Q: The target is the sulfur carrier protein ThiS from a Verrucomicrobiota bacterium: MKTEMGKIIVNGEMRECLLPCTVADLLKELDLKPTQVVVERNGEVLPKARMASVLLHHGDSVEIILPVAGG

The starting nanobody, numbered sequentially, is: QVQLVESGGGLVQAGGSLRLSCTASGRTSSIYEMAWFRQAPGKERDRVSAINWRSGKTWYHDSVKGRFTISRDNAKNTVYLQMNSLKPEDTAVYYCAALAPDDSSGRRLKWYWGQGTQVTVSS

In silico complex, binder last:
Amino acid sequence: MKTEMGKIIVNGEMRECLLPCTVADLLKELDLKPTQVVVERNGEVLPKARMASVLLHHGDSVEIILPVAGG
Amino acid sequence: QVQLVESGGGLVQAGGSLRLSCTASGRTSSIYEMAWFRQAPGKERDRVSAINWRSGKTWYHDSVKGRFTISRDNAKNTVYLQMNSLKPEDTAVYYCAALAPDDSSGRRLKWYWGQGTQVTVSS
């Protein structure tokens, strides 16, 4: 698959990255694991089981939420 | 829940250097990323450089790569931006920002911002 530098929105701010990439790839850049977070992609909650397969494309909006779980 | 204070801006001639500092306070252990953004008059705010708070991995926008260096001092909760070989197009207000959870939004990650510091590069 061909990747190119593109832009996504992460928690309200633009972020350059090589796209497409998975949601899990984005979390890894932030040193976060799928088990630690709730992720909304384009306004919809993304199940943890799909984070490694769902691709992000230019213009996608991601919101990352860290539920109360200490550490 | 994170407060940021920038310093180090000023007027410098093209080819010169400046070092920006940003000191974080409050719940600094919850920070995931520190970044510098800049905004010139009439333009959108652009992400210039970033550092992962835990790993120390850095990122640079292509327009500054090779000229700017981001670093951190964990003991002082401070991030630096060393800006070398400055050009007039680097003129902007530079903002320090931190990505961290916001308890009031159900722990949604949020960008916390400093008030900005002006950098002016004369030709």

A: All structures and binding effects here are model predictions, not experimental findings.

Q: The first step is L99K, in the binder's CDR3, where leucine grazes target N11 and L30. Could it weaken the interaction?

A: Yes, it likely weakens it greatly. No reliable pose emerges, perhaps because lysine brings a charge into a partly nonpolar spot. The starting design remains the template.

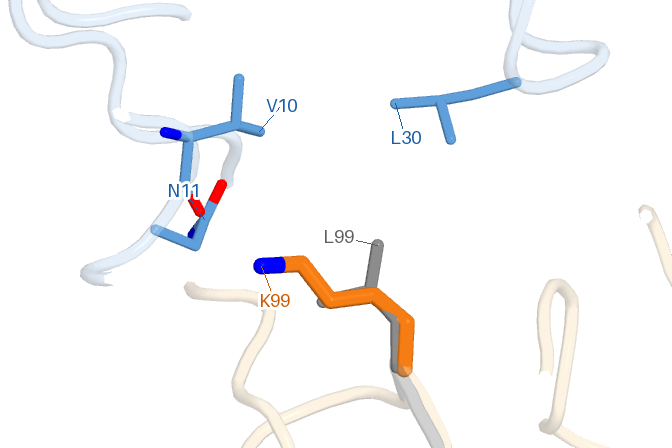
L99K overlaid on the earlier pose near target V10, N11 and L30, with old side chains gray, new ones orange and target residues blue. The close-ups each come from a single predicted structure, whose polar contacts are dashed; the text goes by what most predictions agree on, which may be fewer bonds.

Q: Next is L99W+L109Y. Also in CDR3, L109 rests against target N11, I64 and L66 and makes backbone hydrogen bonds to N11 and I64. What's the predicted effect?

A: Negative, strongly so, with no dependable placement. The rings may be too bulky, though neither can be blamed alone.

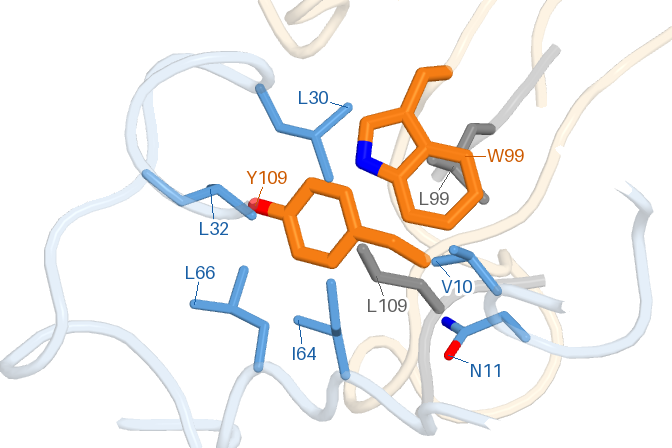
L99W+L109Y near target N11, L30, I64 and L66.

Q: Binder N52, in CDR2, hydrogen-bonds to target E29's backbone. In CDR3, G106 brushes target I65, while R107 bonds to L66's backbone and touches V68. Does N52F+G106V+R107L+L109I leave affinity intact?

A: No, predicted affinity drops sharply and the pose is uncertain. Losing the polar side chains at 52 and 107 may contribute.

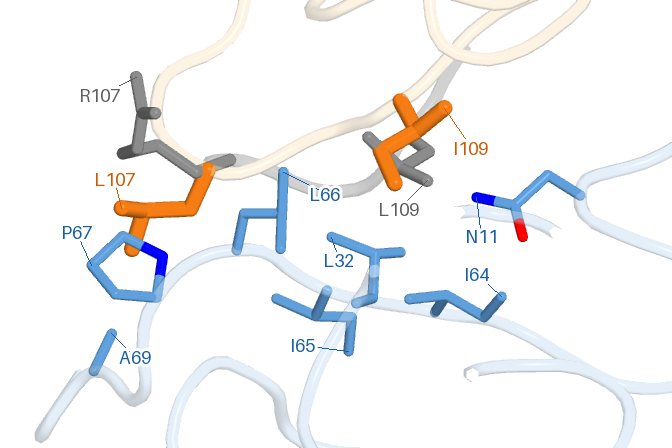
R107L and L109I near target N11, I64, L66 and P67.

Q: The binder's CDR3 residue R108 forms salt bridges with target E40 and E63 and lies against I65. Could N52R+L99I+R108Y+L109F weaken the interaction?

A: Yes, it likely weakens it severely, leaving no credible pose. Tyrosine cannot replace those salt bridges, but the other edits may matter too.

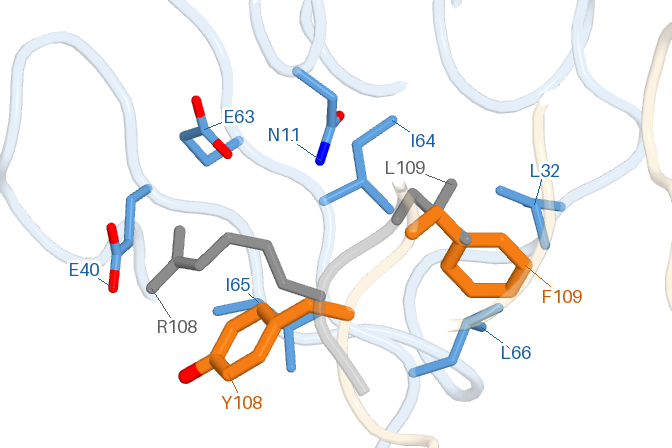
R108Y and L109F overlaid on the earlier pose near target E40, E63 and I64.

Q: Neither binder K57 in CDR2 nor D103 in CDR3 has a steady target contact. What's the predicted effect of K57R+D103P?

A: Positive, and this becomes the template. R57 lies against target E29 and hydrogen-bonds to its backbone, plausibly helped by arginine's reach. P103 makes no lasting contact but may stiffen the loop, so either edit could contribute.

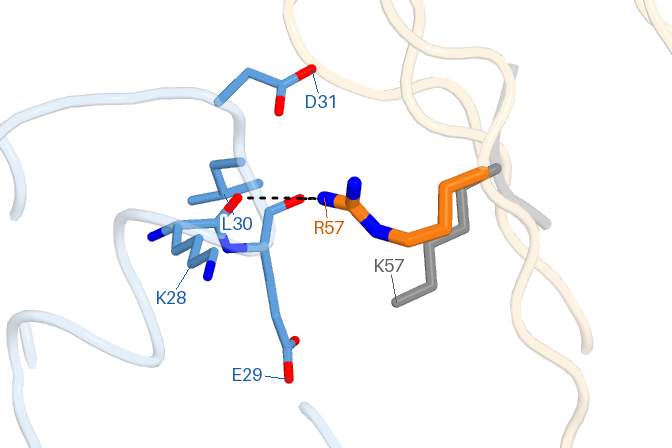
K57R near target K28, E29, L30 and D31.

Q: In this template, binder R107 bonds to target L66's backbone and leans on L66 and P67. Does R107L alone leave affinity intact?

A: No, predicted affinity drops. Leucine keeps the backbone-to-backbone bond and touches target L66 and V68, but loses the additional hydrogen bond to L66. Nonpolar contact apparently cannot make up for it.

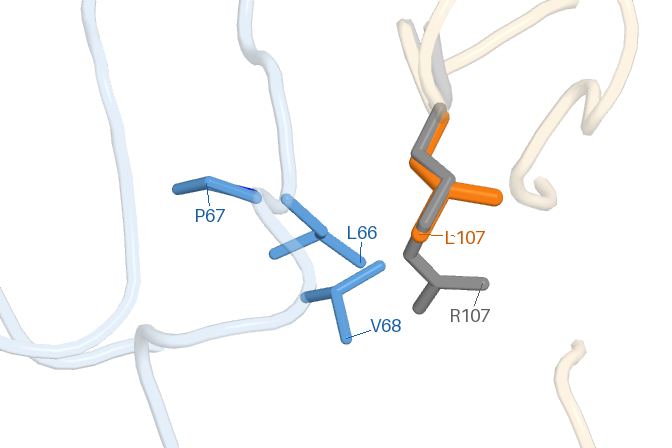
R107L near target L66, P67 and V68.

Q: Binder S55, in CDR2, just reaches target D31. Could S55H+R107I+R108W+L109Y weaken the interaction?

A: Yes, it likely weakens it greatly, and no pose is trustworthy. Removing both CDR3 arginines while adding bulk may disrupt the loop's fit.

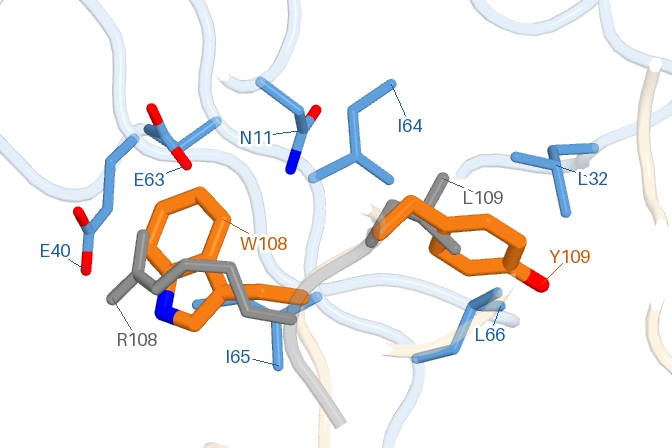
R108W and L109Y overlaid on the earlier pose near target E40, E63 and I64.

Q: Binder R57 bonds to target E29, and L99 now sits against target L30. What's the predicted effect of R57Y+L99Y?

A: Strongly negative. Y57 loses E29, and although Y99 still touches L30, the pose shifts. Binder R107 and R108 gain contacts with target I65 and N11, but binder Y32, R45 and H61 lose theirs with target L66, E13 and E16. The lost E29 bond or crowding at 99 could be responsible.

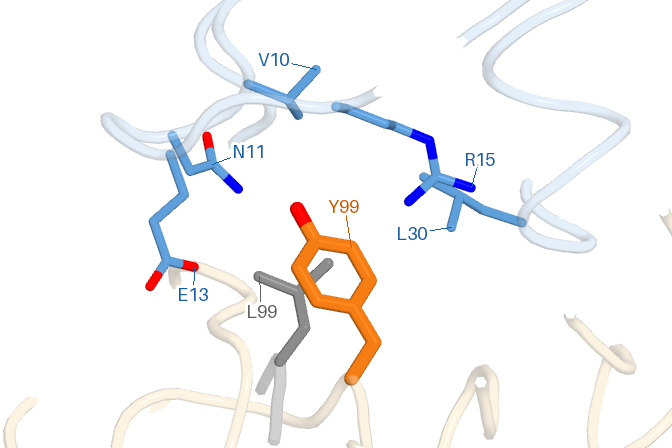
L99Y near target V10, N11, R15 and L30.

Q: Binder Y32, in CDR1, rests on target L32 and L66. Does Y32W leave affinity intact?

A: Yes, predicted affinity is about the same, and the template stays. Tryptophan keeps those contacts, touches target L30 and bonds to its backbone. Binder N52 trades its bond to target E29 for one to L30, and binder L99 loses L30, so gains and losses may cancel.

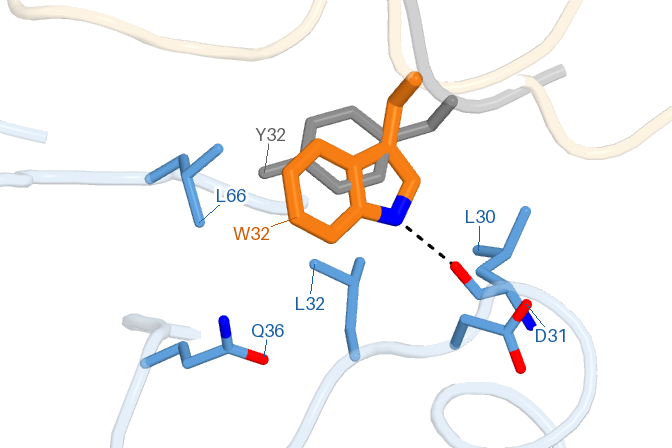
Y32W near target L30, D31, L32 and L66.

Q: Could S55F, at the serine that grazes target D31, weaken the interaction?

A: Unlikely; it should stay similar, and it is not carried forward. Phenylalanine lies against D31, but a nonpolar ring probably offers an aspartate little. Elsewhere, binder R107 gains target V68 and binder H61 loses its bond to target E16.

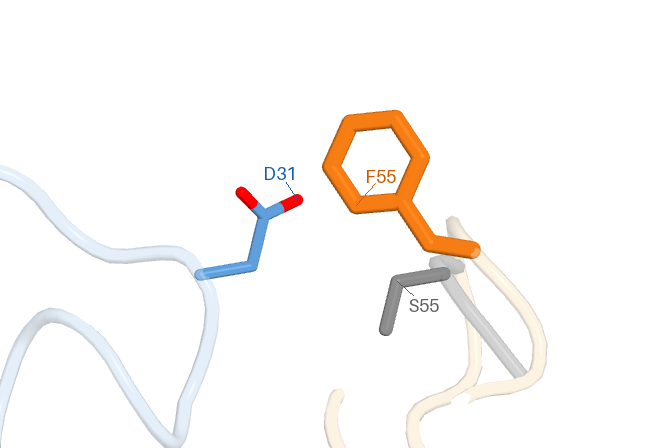
S55F beside target D31.

Q: Binder W59, in CDR2, lies against target E16. What's the predicted effect of N52R+W59K+R107I+L109S?

A: Strongly negative, with no convincing pose. Contacting side chains change in both CDR2 and CDR3, so the cause cannot be singled out.

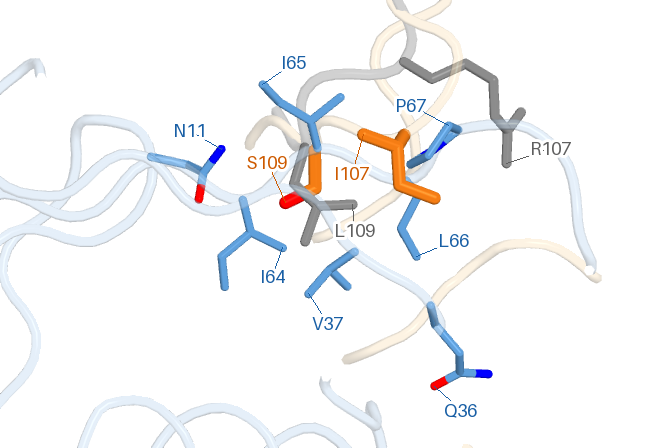
R107I and L109S overlaid on the earlier pose near target N11, I64 and L66.

Q: Does R108V, at the arginine paired with target E40 and E63, leave affinity intact?

A: No, predicted affinity falls steeply. Valine still touches target E63 and I65, but the salt bridges vanish. Binder R107 also loses a bond to target L66, and binder L109 no longer rests on target N11. The charge pairing seems to anchor this stretch of loop.

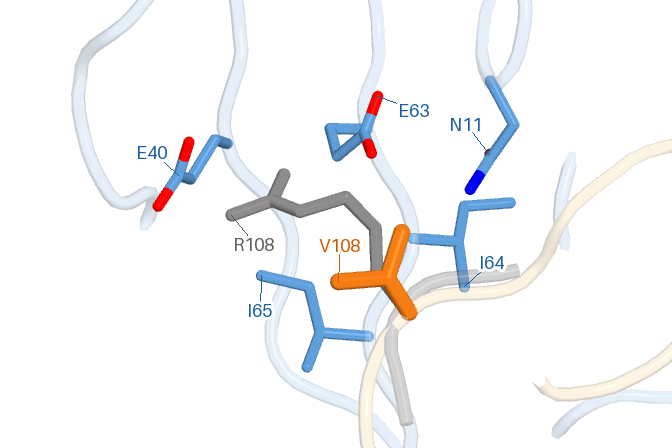
R108V near target E40, E63 and I65.

Q: Could Y32L, replacing the ring that touches target L32 and L66, weaken the interaction?

A: Unlikely; it should strengthen it, and this becomes the template. The new leucine keeps only target L32, and binder L109 loses target L66. The contacts do not explain the gain.

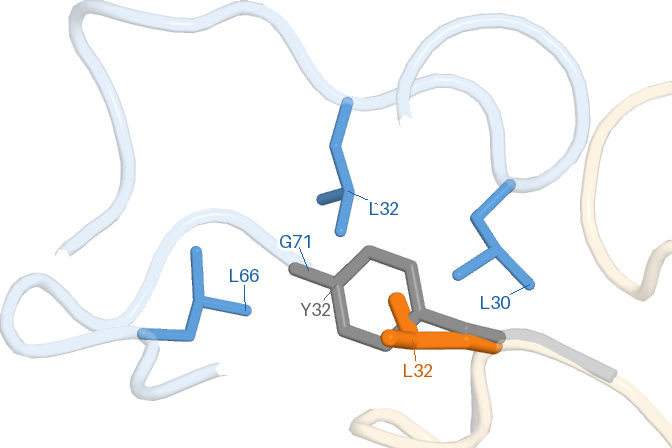
Y32L near target L30, L32 and L66.

Q: Binder L32 touches target L32, and R54 in CDR2 bonds to target D31's backbone. What's the predicted effect of L32A+R54L+R107M+R108E?

A: Strongly negative. Binder A32 and L54 only skim target L30 and D31, and M107 loses the additional bond to target L66. E108 gives up the salt bridges and puts a negative charge near target E63. That repulsion is a likely contributor, though it is not isolated.

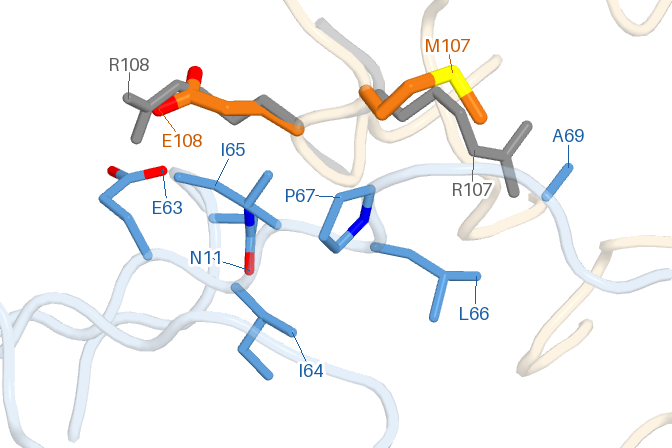
R107M and R108E near target E63, I65, L66 and P67.

Q: Binder S29, in CDR1, has no steady contact, while R107 bonds to target L66 and touches P67 and V68. Does S29N+R107P leave affinity intact?

A: No, predicted affinity drops sharply. N29 stays off the target. P107 retains the backbone pairing with target L66 and touches P67 and A69, but lacks arginine's additional bond. That loss and proline's rigidity may both matter.

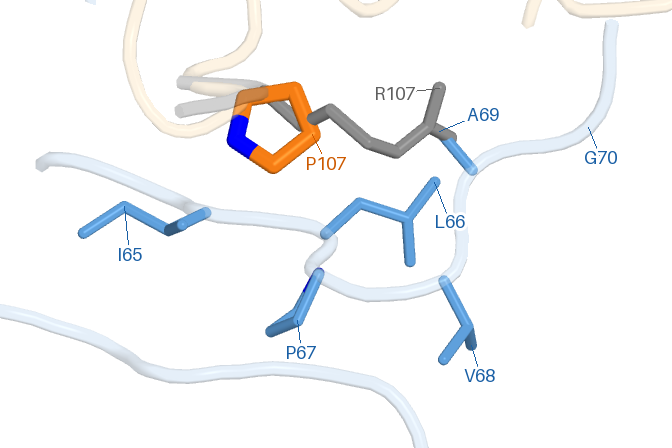
R107P near target L66, P67 and A69.

Q: Binder L32 touches target L32, whereas M34 in CDR1 and S105 and K110 in CDR3 make no steady contact. Could L32G+M34V+S105N+K110R weaken the interaction?

A: Unlikely; it should strengthen it, and it becomes the template. None of the new residues holds a contact, and binder L109 no longer rests on target N11. Loop shape may be involved, but the contacts leave the gain unexplained.

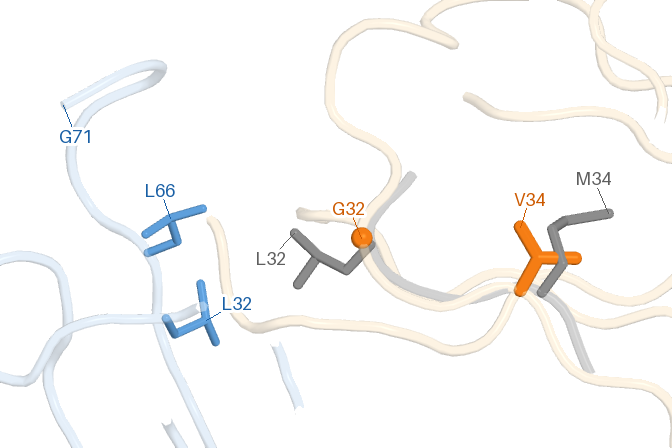
L32G and M34V near target L32, L66 and G71.

Q: Which design is best overall?

A: This last one, predicted to bind far better than the start. It carries Y32G+M34V+K57R+D103P+S105N+K110R: QVQLVESGGGLVQAGGSLRLSCTASGRTSSIGEVAWFRQAPGKERDRVSAINWRSGRTWYHDSVKGRFTISRDNAKNTVYLQMNSLKPEDTAVYYCAALAPDPSNGRRLRWYWGQGTQVTVSS

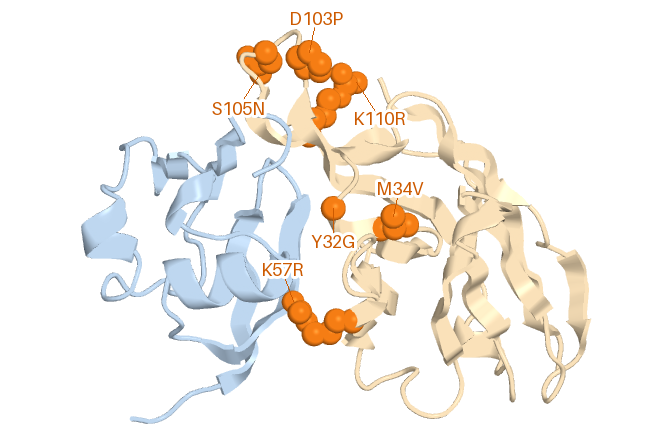
The final complex, with the target pale blue, the binder pale orange and the changed side chains as orange spheres.

Q: What does this target want from a binder?

A: The predictions favor a CDR3 that pairs backbones with target I64 and L66. They favor arginine at binder 108 for target E40 and E63, and at 107 for additional bonds to the target backbone. Leucine suits 99 and 109, although 109 is only ever changed alongside other edits.

In CDR2, polar N52, S55 and R57 meet target K28, E29 and D31. Binder E33, E44 and R45 form salt bridges with target R15, K7 and E13, and binder F37, W111 and W113 lie against E13, though none of these is varied. Binder position 32 needs no large side chain.

The predictions argue against lysine at 99, nonpolar replacements at 107 and losing the positive charge at 108. With less certainty, they also disfavor aromatic rings at 99 and 109.